The one lysine of this site is its oddity: a positive charge on a β-strand, in a surface whose strands otherwise offer mostly hydrophobic side chains. The target is a bacterial DUF4864 domain-containing protein, and the sequence shown may be one domain of it. The binder is a nanobody, a single antibody domain that makes contact largely through three loops, CDR1 to CDR3.

Target sequence: MRWFYAVCMGWCLLPLWTQAQDLTANDRVAIRTVIEQQIEAFRRDDAAAAFSYASAAIQQQFETPERFMRMVKTAYQPVYRPRRVVFQEIDETASVPIQPVLLVGPDGVPVIALYPMRQETDGVWRIDGCYLKAIKQERL

Starting binder sequence: QVQLQESGGGLVQAGGSLRLSCAASGSKKKPYIMGWYRQAPGKQREFVAISAGDITLYAGSVKGRFTISRDNAKNTVYLQMNSLEPEDTAVYYCNVFKYIDFYWGQGTQVTVSA

Computed backbone of the complex, before any changes:
Amino acid sequence: MRWFYAVCMGWCLLPLWTQAQDLTANDRVAIRTVIEQQIEAFRRDDAAAAFSYASAAIQQQFETPERFMRMVKTAYQPVYRPRRVVFQEIDETASVPIQPVLLVGPDGVPVIALYPMRQETDGVWRIDGCYLKAIKQERL
Amino acid sequence: QVQLQESGGGLVQAGGSLRLSCAASGSKKKPYIMGWYRQAPGKQREFVAISAGDITLYAGSVKGRFTISRDNAKNTVYLQMNSLEPEDTAVYYCNVFKYIDFYWGQGTQVTVSA
């Protein structure tokens, strides 16, 4: 078995080229679903549920659902109370999948949320961040 | 990468109409979000209208007067501007969101005289 798969490892000092793995159709559904579930948890003010959809790294950073919810309420109003949610095509060019989502928050101004997604060791997709892109003012 | 070309601007009297066009080129994937923004001199660029799949969004100041539409086969977005007011005077920019970035056109001037 090893000789059949291991080609000349002793003579090749170059790194083995690893094939990039594409997202499956089920992965795309799971990614969308977890983001939708977190947004719904925010609408219910269910801090524990909303926190549970975040990656282990995000959970470690914020420590508690209450601290996480406070951050979202303070800094991520379009995510906390979206009037509109429109999923975009996933970007697969980065080291992790990034799910862009058009959000319209309470102020009626559209923004793009970028969700880096991580499939954790239990096989579950979790939200590994959220970055809001707003329209930048051009300087004259 | 993505190149945007706006057209259809000009001078019009208040109450008049204009139709803006913007063609996107230079990409393998068609943009999902196309839109229009405007900027008057010395002011911030502001949202006008967005087309995202089956969803359209309008700024409150133009709702009911402006209509965004798109032709996905031509990768082109349109802005029909009716009942124009002097306050609509601005450079109008086409915008595309693609990958993880916004791409902007060079703009087309719309001037509405009283």

Numbering runs sequentially along each chain as shown. The lysine is Lys133. Around it the site offers Ile112, Leu114 and Leu102, the loop residues Gln88, Glu89 and Ile135, and a second strand-borne positive charge, Arg84. Every complex and every comparison of binding described here was calculated, not measured at the bench. Each variant is compared with the reference, the best design so far; at first this is the starting binder, for which the model gives no dependable placement on the target.

Variant 1: p.Tyr32His/p.Ala52Tyr

Tyr32 lies in CDR1 and Ala52 in CDR2 of the binder. With no reliable pose for the reference, their contacts cannot be stated. For p.Tyr32His/p.Ala52Tyr, predicted binding to the target is lower, and the reference stays. The new His32 and Tyr52 have no dependable placement either, so contacts cannot explain the result.

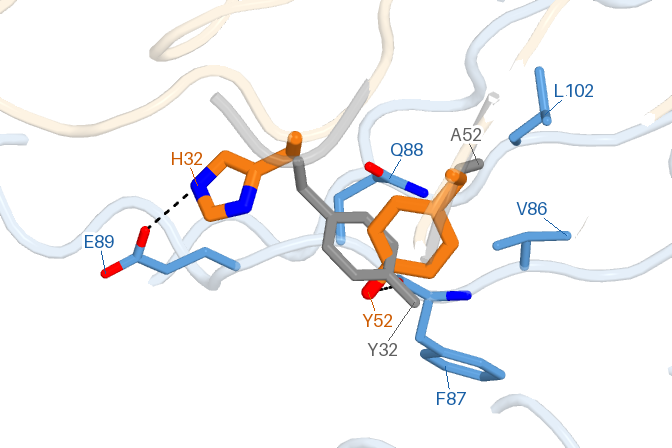
Close-up of p.Tyr32His/p.Ala52Tyr near target Val86, Gln88, Glu89 and Leu102; old side chains gray, new ones orange, target residues blue. Here and below, any dashes link polar atoms that lie close in one sampled model; a bond that most other predictions lack is treated as absent in the text.

Variant 2: p.Ile33Tyr/p.Ala52Phe

Ile33 is the CDR1 neighbour of Tyr32; Ala52 is again the CDR2 site. Neither has a contact that can be trusted in the reference. p.Ile33Tyr/p.Ala52Phe in the binder is expected to lower affinity for the target, and is not carried forward. The pose remains undefined, so the cause is open.

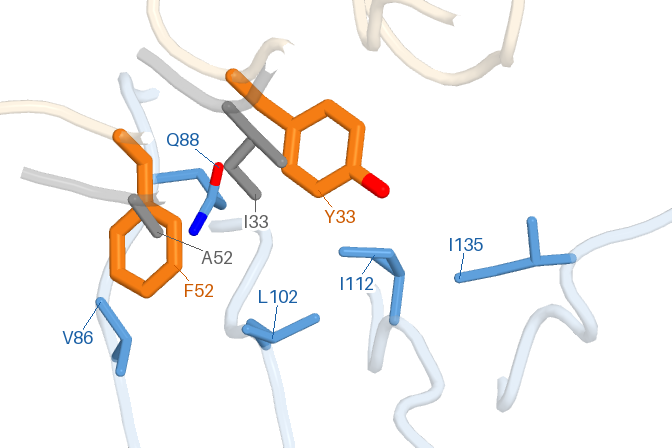
Close-up of p.Ile33Tyr/p.Ala52Phe, with target Val86, Gln88, Leu102, Ile112 and Ile135.

Variant 3: p.Gly53Lys/p.Tyr99Gly

Gly53 sits in CDR2 and Tyr99 in CDR3, both still without defined contacts. The p.Gly53Lys/p.Tyr99Gly variant, modelled in complex with the target, is seemingly a far stronger binder, and becomes the reference. An interface now appears: Lys53 lies against target Val86, and Gly99 only grazes Pro100. Lysine's long hydrocarbon stem could supply the Val86 contact, but the two mutations are not separated.

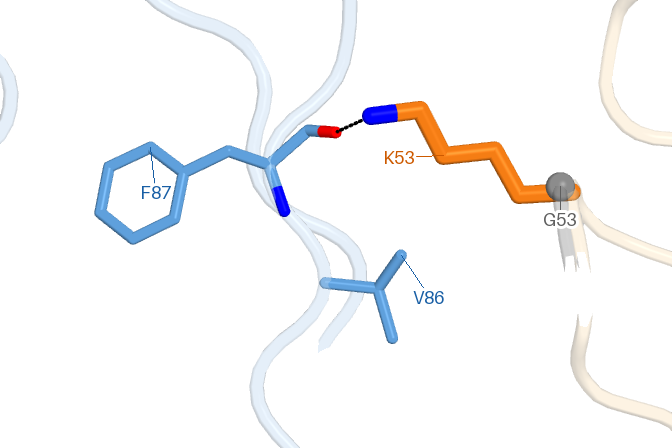
Close-up of p.Gly53Lys beside target Val86 and Phe87.

Variant 4: p.Phe102Asn

Phe102, in CDR3, packs against target Ile112, Lys133 and Ile135. The p.Phe102Asn variant shows poorer predicted binding, and the reference stands. Asn102 makes only slight contact with Lys133, Ala134 and Ile135. The likely reason is that a small polar side chain replaces a large hydrophobic one.

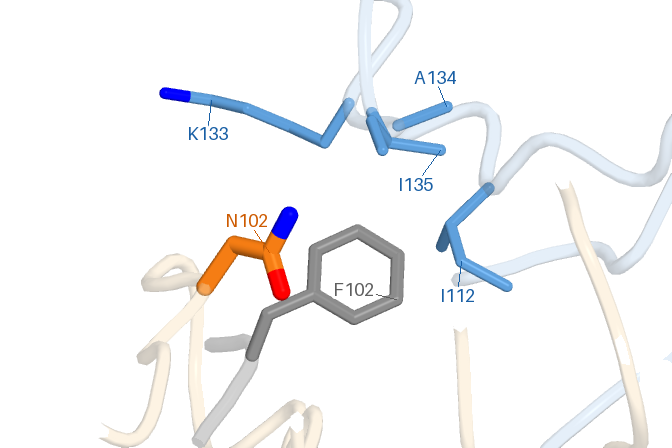
Close-up of p.Phe102Asn, with target Ile112, Lys133, Ala134 and Ile135.

Variant 5: p.Ile33Phe/p.Thr56Leu

In the reference, Ile33 of CDR1 packs against target Gln88 and Leu102, while Thr56 of CDR2 has no steady target contact. The p.Ile33Phe/p.Thr56Leu variant — keeper; predicted to bind the target better. It is the new reference. Phe33 holds Leu102 and adds Ile135; Leu56 still lacks a steady contact, though neighbouring Leu57 now reaches Arg84. A larger hydrophobic side chain at 33 plausibly helps, but the share of each mutation is unknown.

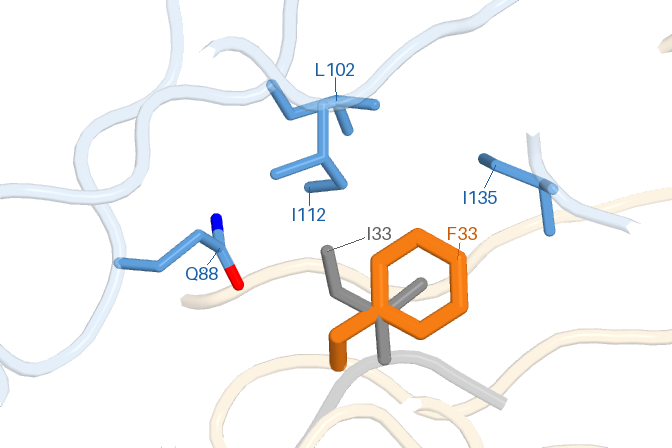
Close-up of p.Ile33Phe, with target Gln88, Leu102, Ile112 and Ile135.

Variant 6: p.Phe102Ile

Phe102 still covers target Ile112, Lys133 and Ile135. For p.Phe102Ile, predicted binding to the target is far lower, and the mutation is dropped. Ile102 keeps Lys133 and Ile135 but not Ile112, which Phe33 now contacts instead. The salt bridge between binder Lys29 and target Glu89 also disappears. Isoleucine is hydrophobic but smaller and without a ring, which may be why it falls short.

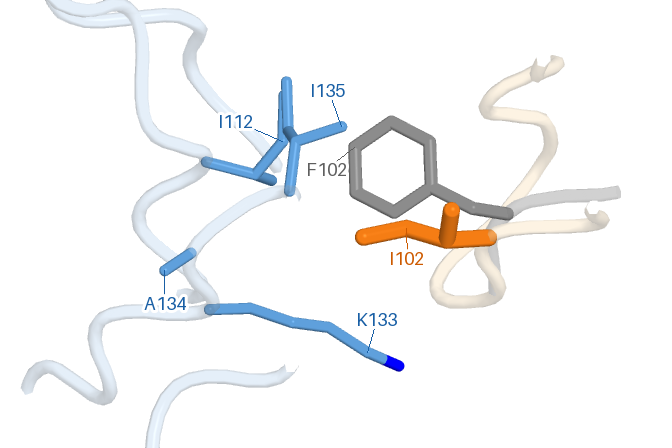
Close-up of p.Phe102Ile, with target Ile112, Lys133, Ala134 and Ile135.

Variant 7: p.Phe97Met

Phe97, at the start of CDR3, packs against target Pro100 and Ile112. p.Phe97Met in the binder is expected to leave affinity for the target about intact; the reference is kept. Met97 retains Ile112 and exchanges Pro100 for Gln88. Methionine is also large and hydrophobic, a probable reason for the tolerance.

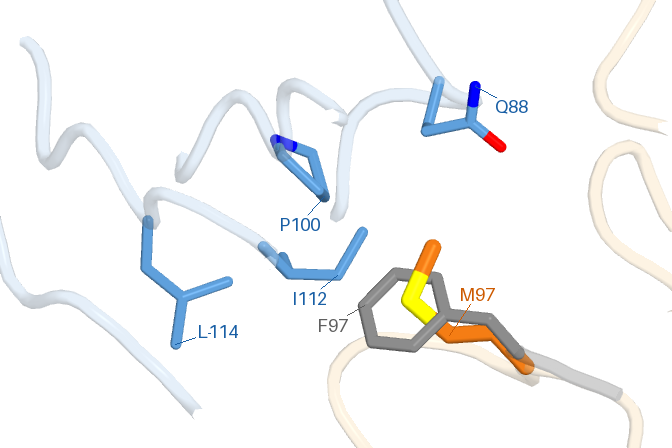
Close-up of p.Phe97Met, with target Gln88, Pro100, Ile112 and Leu114.

Variant 8: p.Ile50Val/p.Leu57Phe

Both residues belong to CDR2: Ile50 packs against target Pro110, and Leu57 against Arg84. The p.Ile50Val/p.Leu57Phe variant, modelled in complex with the target, is seemingly a weaker binder, and the reference remains. Val50 touches Leu102 and Pro110 only lightly, whereas Phe57 spreads over Arg84, Val86, Leu102 and Val104. The added contacts do not explain the loss, and the pair leaves its source unresolved.

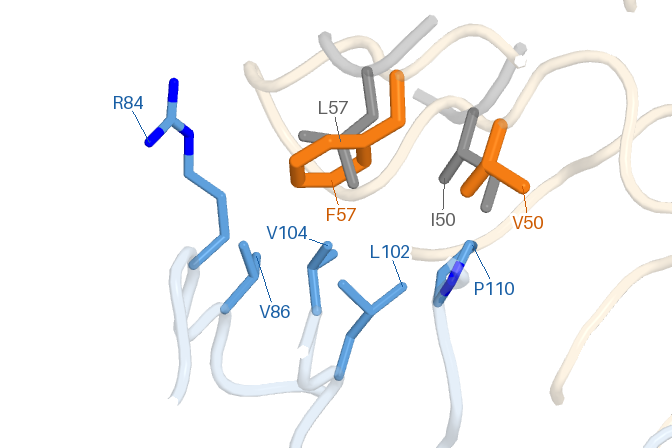
Close-up of p.Ile50Val/p.Leu57Phe, with target Arg84, Val86, Leu102, Val104 and Pro110.

Variant 9: p.Ile55Glu

Ile55, in CDR2, packs against target Val86. The p.Ile55Glu variant shows better predicted binding and becomes the reference. Glu55 keeps the Val86 contact and gains a salt bridge with Arg84. Pairing opposite charges is the likely benefit.

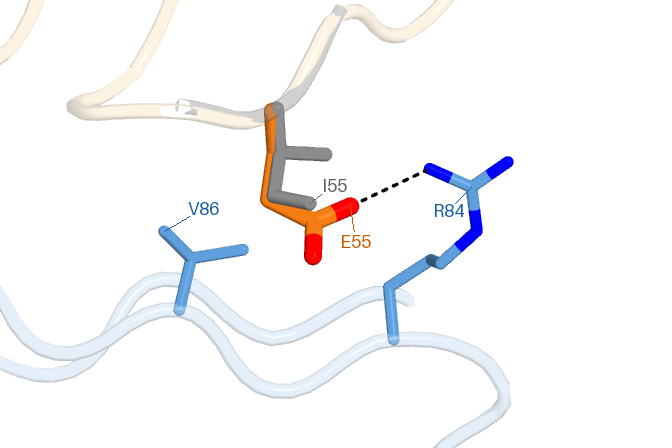
Close-up of p.Ile55Glu beside target Arg84 and Val86.

Variant 10: p.Phe97Tyr/p.Phe102Val

Two CDR3 aromatics change together: Phe97, against target Pro100 and Ile112, and Phe102, against Ile112, Lys133 and Ile135. The p.Phe97Tyr/p.Phe102Val variant — drop; predicted to bind the target far worse. The model no longer settles on a dependable pose, so new contacts cannot be read. Valine's smaller bulk at 102 may contribute, but the effect of Tyr97 is not isolated.

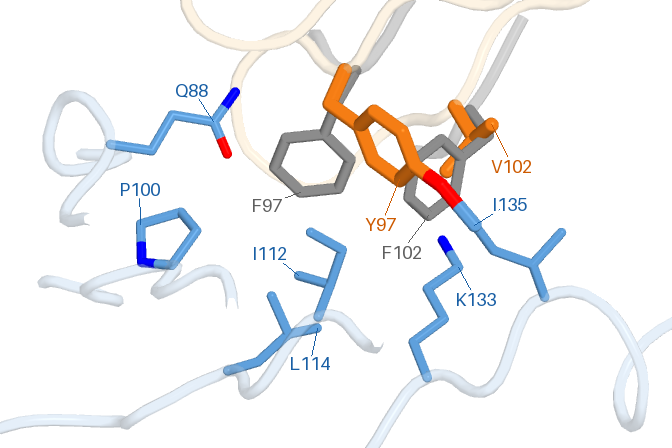
Close-up of p.Phe97Tyr/p.Phe102Val, with target Pro100, Ile112, Lys133 and Ile135.

Variant 11: p.Ala52Tyr/p.Glu55Tyr

In CDR2, Ala52 lightly touches target Val86, Gln88 and Leu102, while Glu55 pairs with Arg84 and packs against Val86. For p.Ala52Tyr/p.Glu55Tyr, predicted binding to the target is far lower, and the reference holds. Tyr52 gains Val86, Phe87, Gln88 and a hydrogen bond to the backbone of Glu89; Tyr55 keeps only Val86. Binder Tyr32 loses Gln88 and Glu89. Loss of the charge pair with Arg84 is a plausible factor, though not an isolated one.

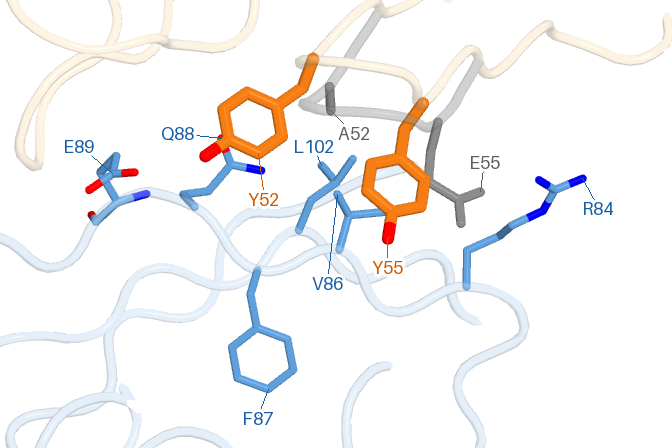
Close-up of p.Ala52Tyr/p.Glu55Tyr, with target Arg84, Val86, Phe87, Gln88 and Glu89.

Variant 12: p.Phe33Asn/p.Phe102Asn

Phe33 of CDR1 packs against target Leu102 and Ile135; Phe102 of CDR3 covers Ile112, Lys133 and Ile135. p.Phe33Asn/p.Phe102Asn in the binder is expected to lower affinity for the target by a large margin, and is set aside. Asn33 hydrogen-bonds to Gln88, and Asn102 to the backbone of Lys136. These polar contacts probably do not repay the lost hydrophobic packing.

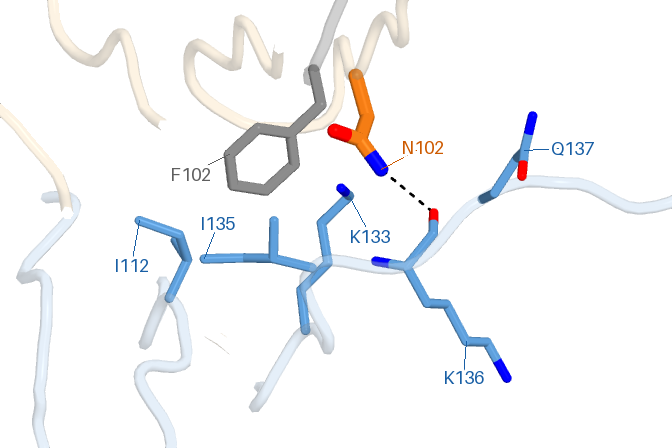
Close-up of p.Phe102Asn, with target Ile112, Lys133, Ile135, Lys136 and Gln137.

Variant 13: p.Phe102Ile

This mutation returns, now alongside Glu55. Phe102 has the same three partners, Ile112, Lys133 and Ile135. The p.Phe102Ile variant, modelled in complex with the target, is seemingly a weaker binder, and the reference stays. Ile102 keeps all three partners, but the salt bridge between binder Asp101 and target Lys133 is lost. As before, the smaller, ringless side chain may fill the site less well.

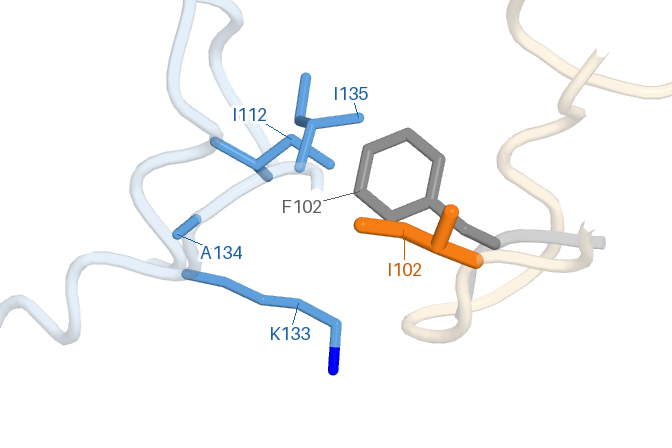
Close-up of p.Phe102Ile in the Glu55-containing binder, with target Ile112, Lys133, Ala134 and Ile135.

Variant 14: p.Phe33Leu/p.Ile100Phe

Phe33 packs against target Leu102 and Ile135. Ile100, in CDR3, packs against Asp91 and Leu114, and its backbone hydrogen-bonds to Lys133. The p.Phe33Leu/p.Ile100Phe variant shows far poorer predicted binding and is not adopted. Leu33 keeps Leu102 and takes Ile112 in place of Ile135; Phe100 keeps every earlier contact and adds Ile98. These contacts do not account for so large a drop.

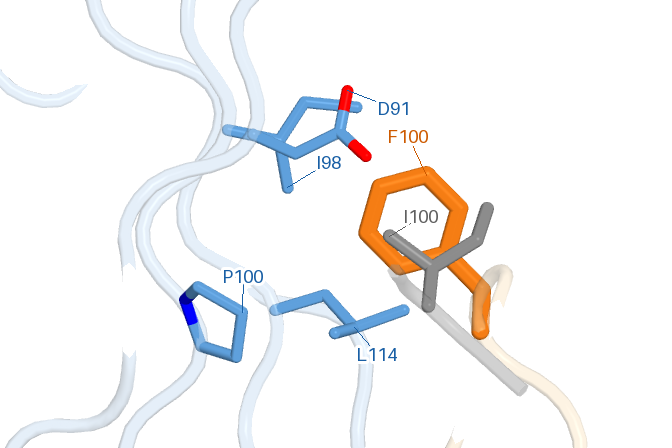
Close-up of p.Ile100Phe, with target Asp91, Ile98, Pro100 and Leu114.

Variant 15: p.Ile50Met/p.Phe97Val

Ile50 of CDR2 packs against target Pro110, and Phe97 of CDR3 against Pro100 and Ile112. The p.Ile50Met/p.Phe97Val variant — no gain, no loss to speak of in predicted binding; the reference is retained. Met50 moves to Leu102, and Val97 holds Ile112 and adds Ile135. Both positions stay hydrophobic, which may be why the pair is tolerated.

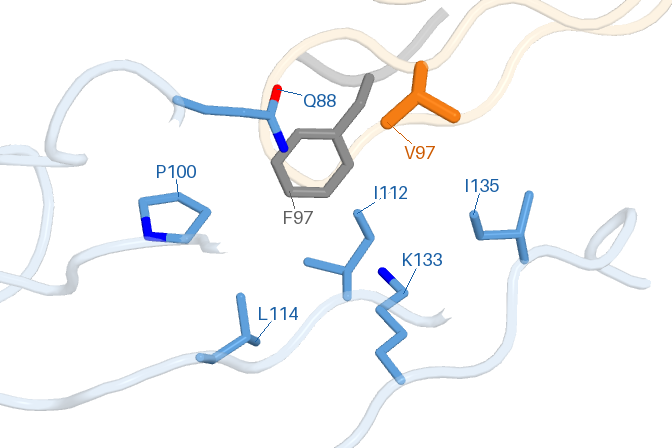
Close-up of p.Phe97Val, with target Pro100, Ile112, Leu114, Lys133 and Ile135.

Variant 16: p.Phe102Glu

Phe102 again rests on target Ile112, Lys133 and Ile135. For p.Phe102Glu, predicted binding to the target is far lower, and the reference stands. Glu102 forms a salt bridge with Lys133, yet the whole pose shifts, and Ile50 loses Pro110 while Leu57 loses Arg84. One new charge pair apparently does not make up for the lost hydrophobic side chain.

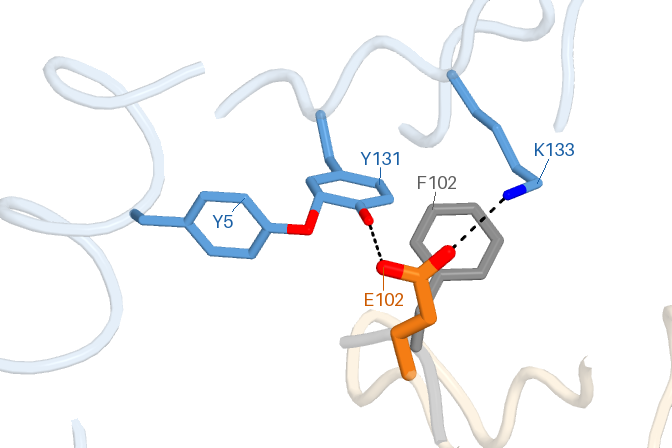
Close-up of p.Phe102Glu, the earlier binder laid onto the new pose, with target Tyr5, Tyr131 and Lys133.

Variant 17: p.Leu57Thr/p.Phe97Met

Leu57 of CDR2 packs against target Arg84 and Leu102; Phe97 of CDR3 against Pro100 and Ile112. p.Leu57Thr/p.Phe97Met in the binder is expected to lower affinity for the target by a large margin, and is rejected. Thr57 barely meets Arg84 and Val104, while Met97 contacts Gln88 and Ile112. Since Met97 alone was neutral before Glu55 was introduced, the smaller, more polar Thr57 is the likelier culprit.

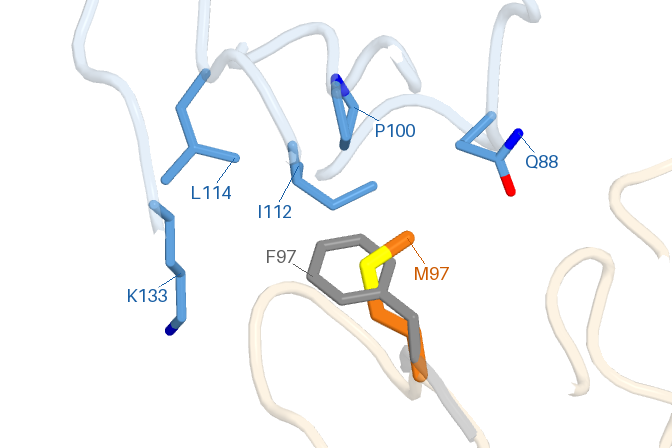
Close-up of p.Phe97Met in the Leu57Thr-containing binder, with target Gln88, Pro100, Ile112, Leu114 and Lys133.

Variant 18: p.Tyr32Lys/p.Phe33Asp

Both residues are in CDR1: Tyr32 packs against target Gln88 and Glu89, Phe33 against Leu102 and Ile135. The p.Tyr32Lys/p.Phe33Asp variant, modelled in complex with the target, is seemingly a far weaker binder, and the reference is unchanged. Lys32 only brushes Glu89, and Asp33 hydrogen-bonds to Gln88. A charged side chain at 33 is probably a poor substitute for a ring facing hydrophobic residues, though the pair is not separated.

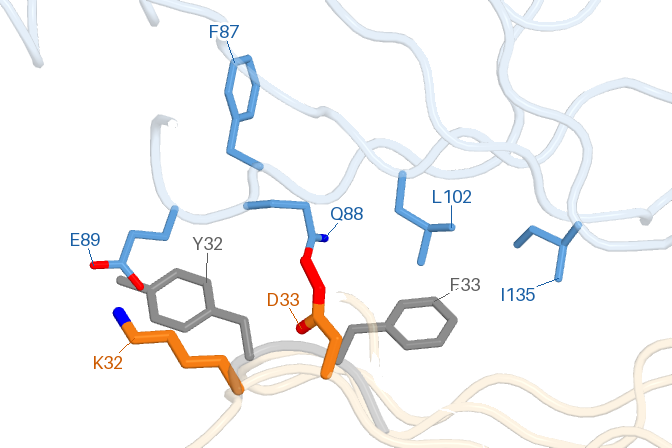
Close-up of p.Tyr32Lys/p.Phe33Asp, with target Phe87, Gln88, Glu89, Leu102 and Ile135.

The final design

The best design overall is the p.Ile55Glu variant, which also carries p.Ile33Phe, p.Gly53Lys, p.Thr56Leu and p.Tyr99Gly. It is predicted to bind far better than the starting binder, through a confidently modelled interface.

Final binder sequence: QVQLQESGGGLVQAGGSLRLSCAASGSKKKPYFMGWYRQAPGKQREFVAISAKDELLYAGSVKGRFTISRDNAKNTVYLQMNSLEPEDTAVYYCNVFKGIDFYWGQGTQVTVSA

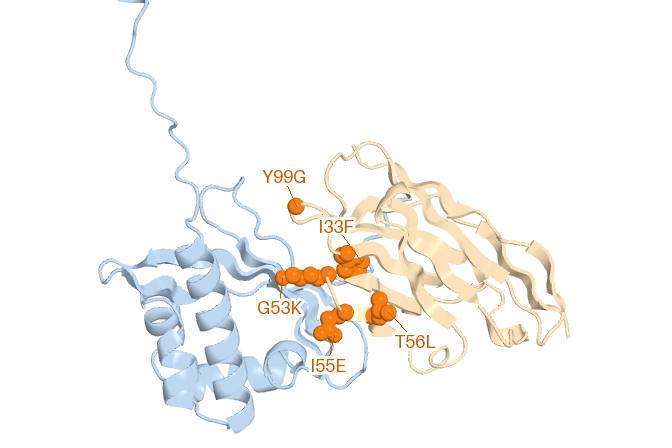
The whole final complex, target pale blue and binder pale orange, with side chains that differ from the start as orange spheres.

What this target wants from a binder

The predictions favor a hydrophobic centre with charges matched around it. Position 102 gives the clearest lesson: keep phenylalanine against Ile112, Lys133 and Ile135. Asparagine, isoleucine and glutamate each do worse there on their own, even when glutamate pairs with Lys133. That lysine is better served by neighbouring Asp101, with Ile100 beside it.

Position 33 appears to want phenylalanine against Leu102 and Ile135, but every change there came with a partner. Position 97 is more forgiving: it accepts methionine alone, and valine alongside Met50. At position 57, leucine looks preferable to threonine.

On the CDR2 side, an acid at position 55 suits Arg84, and this gain is isolated. Lys53 arrived with the largest improvement, but it shares the credit with Gly99 and sits near the like charge of target Arg32. Aromatic replacements of Ala52 appear only in losing pairs, so a small residue is the cautious choice.

Above all, the predictions advise against trading central hydrophobic side chains for polar or charged ones, even where a new hydrogen bond or salt bridge forms.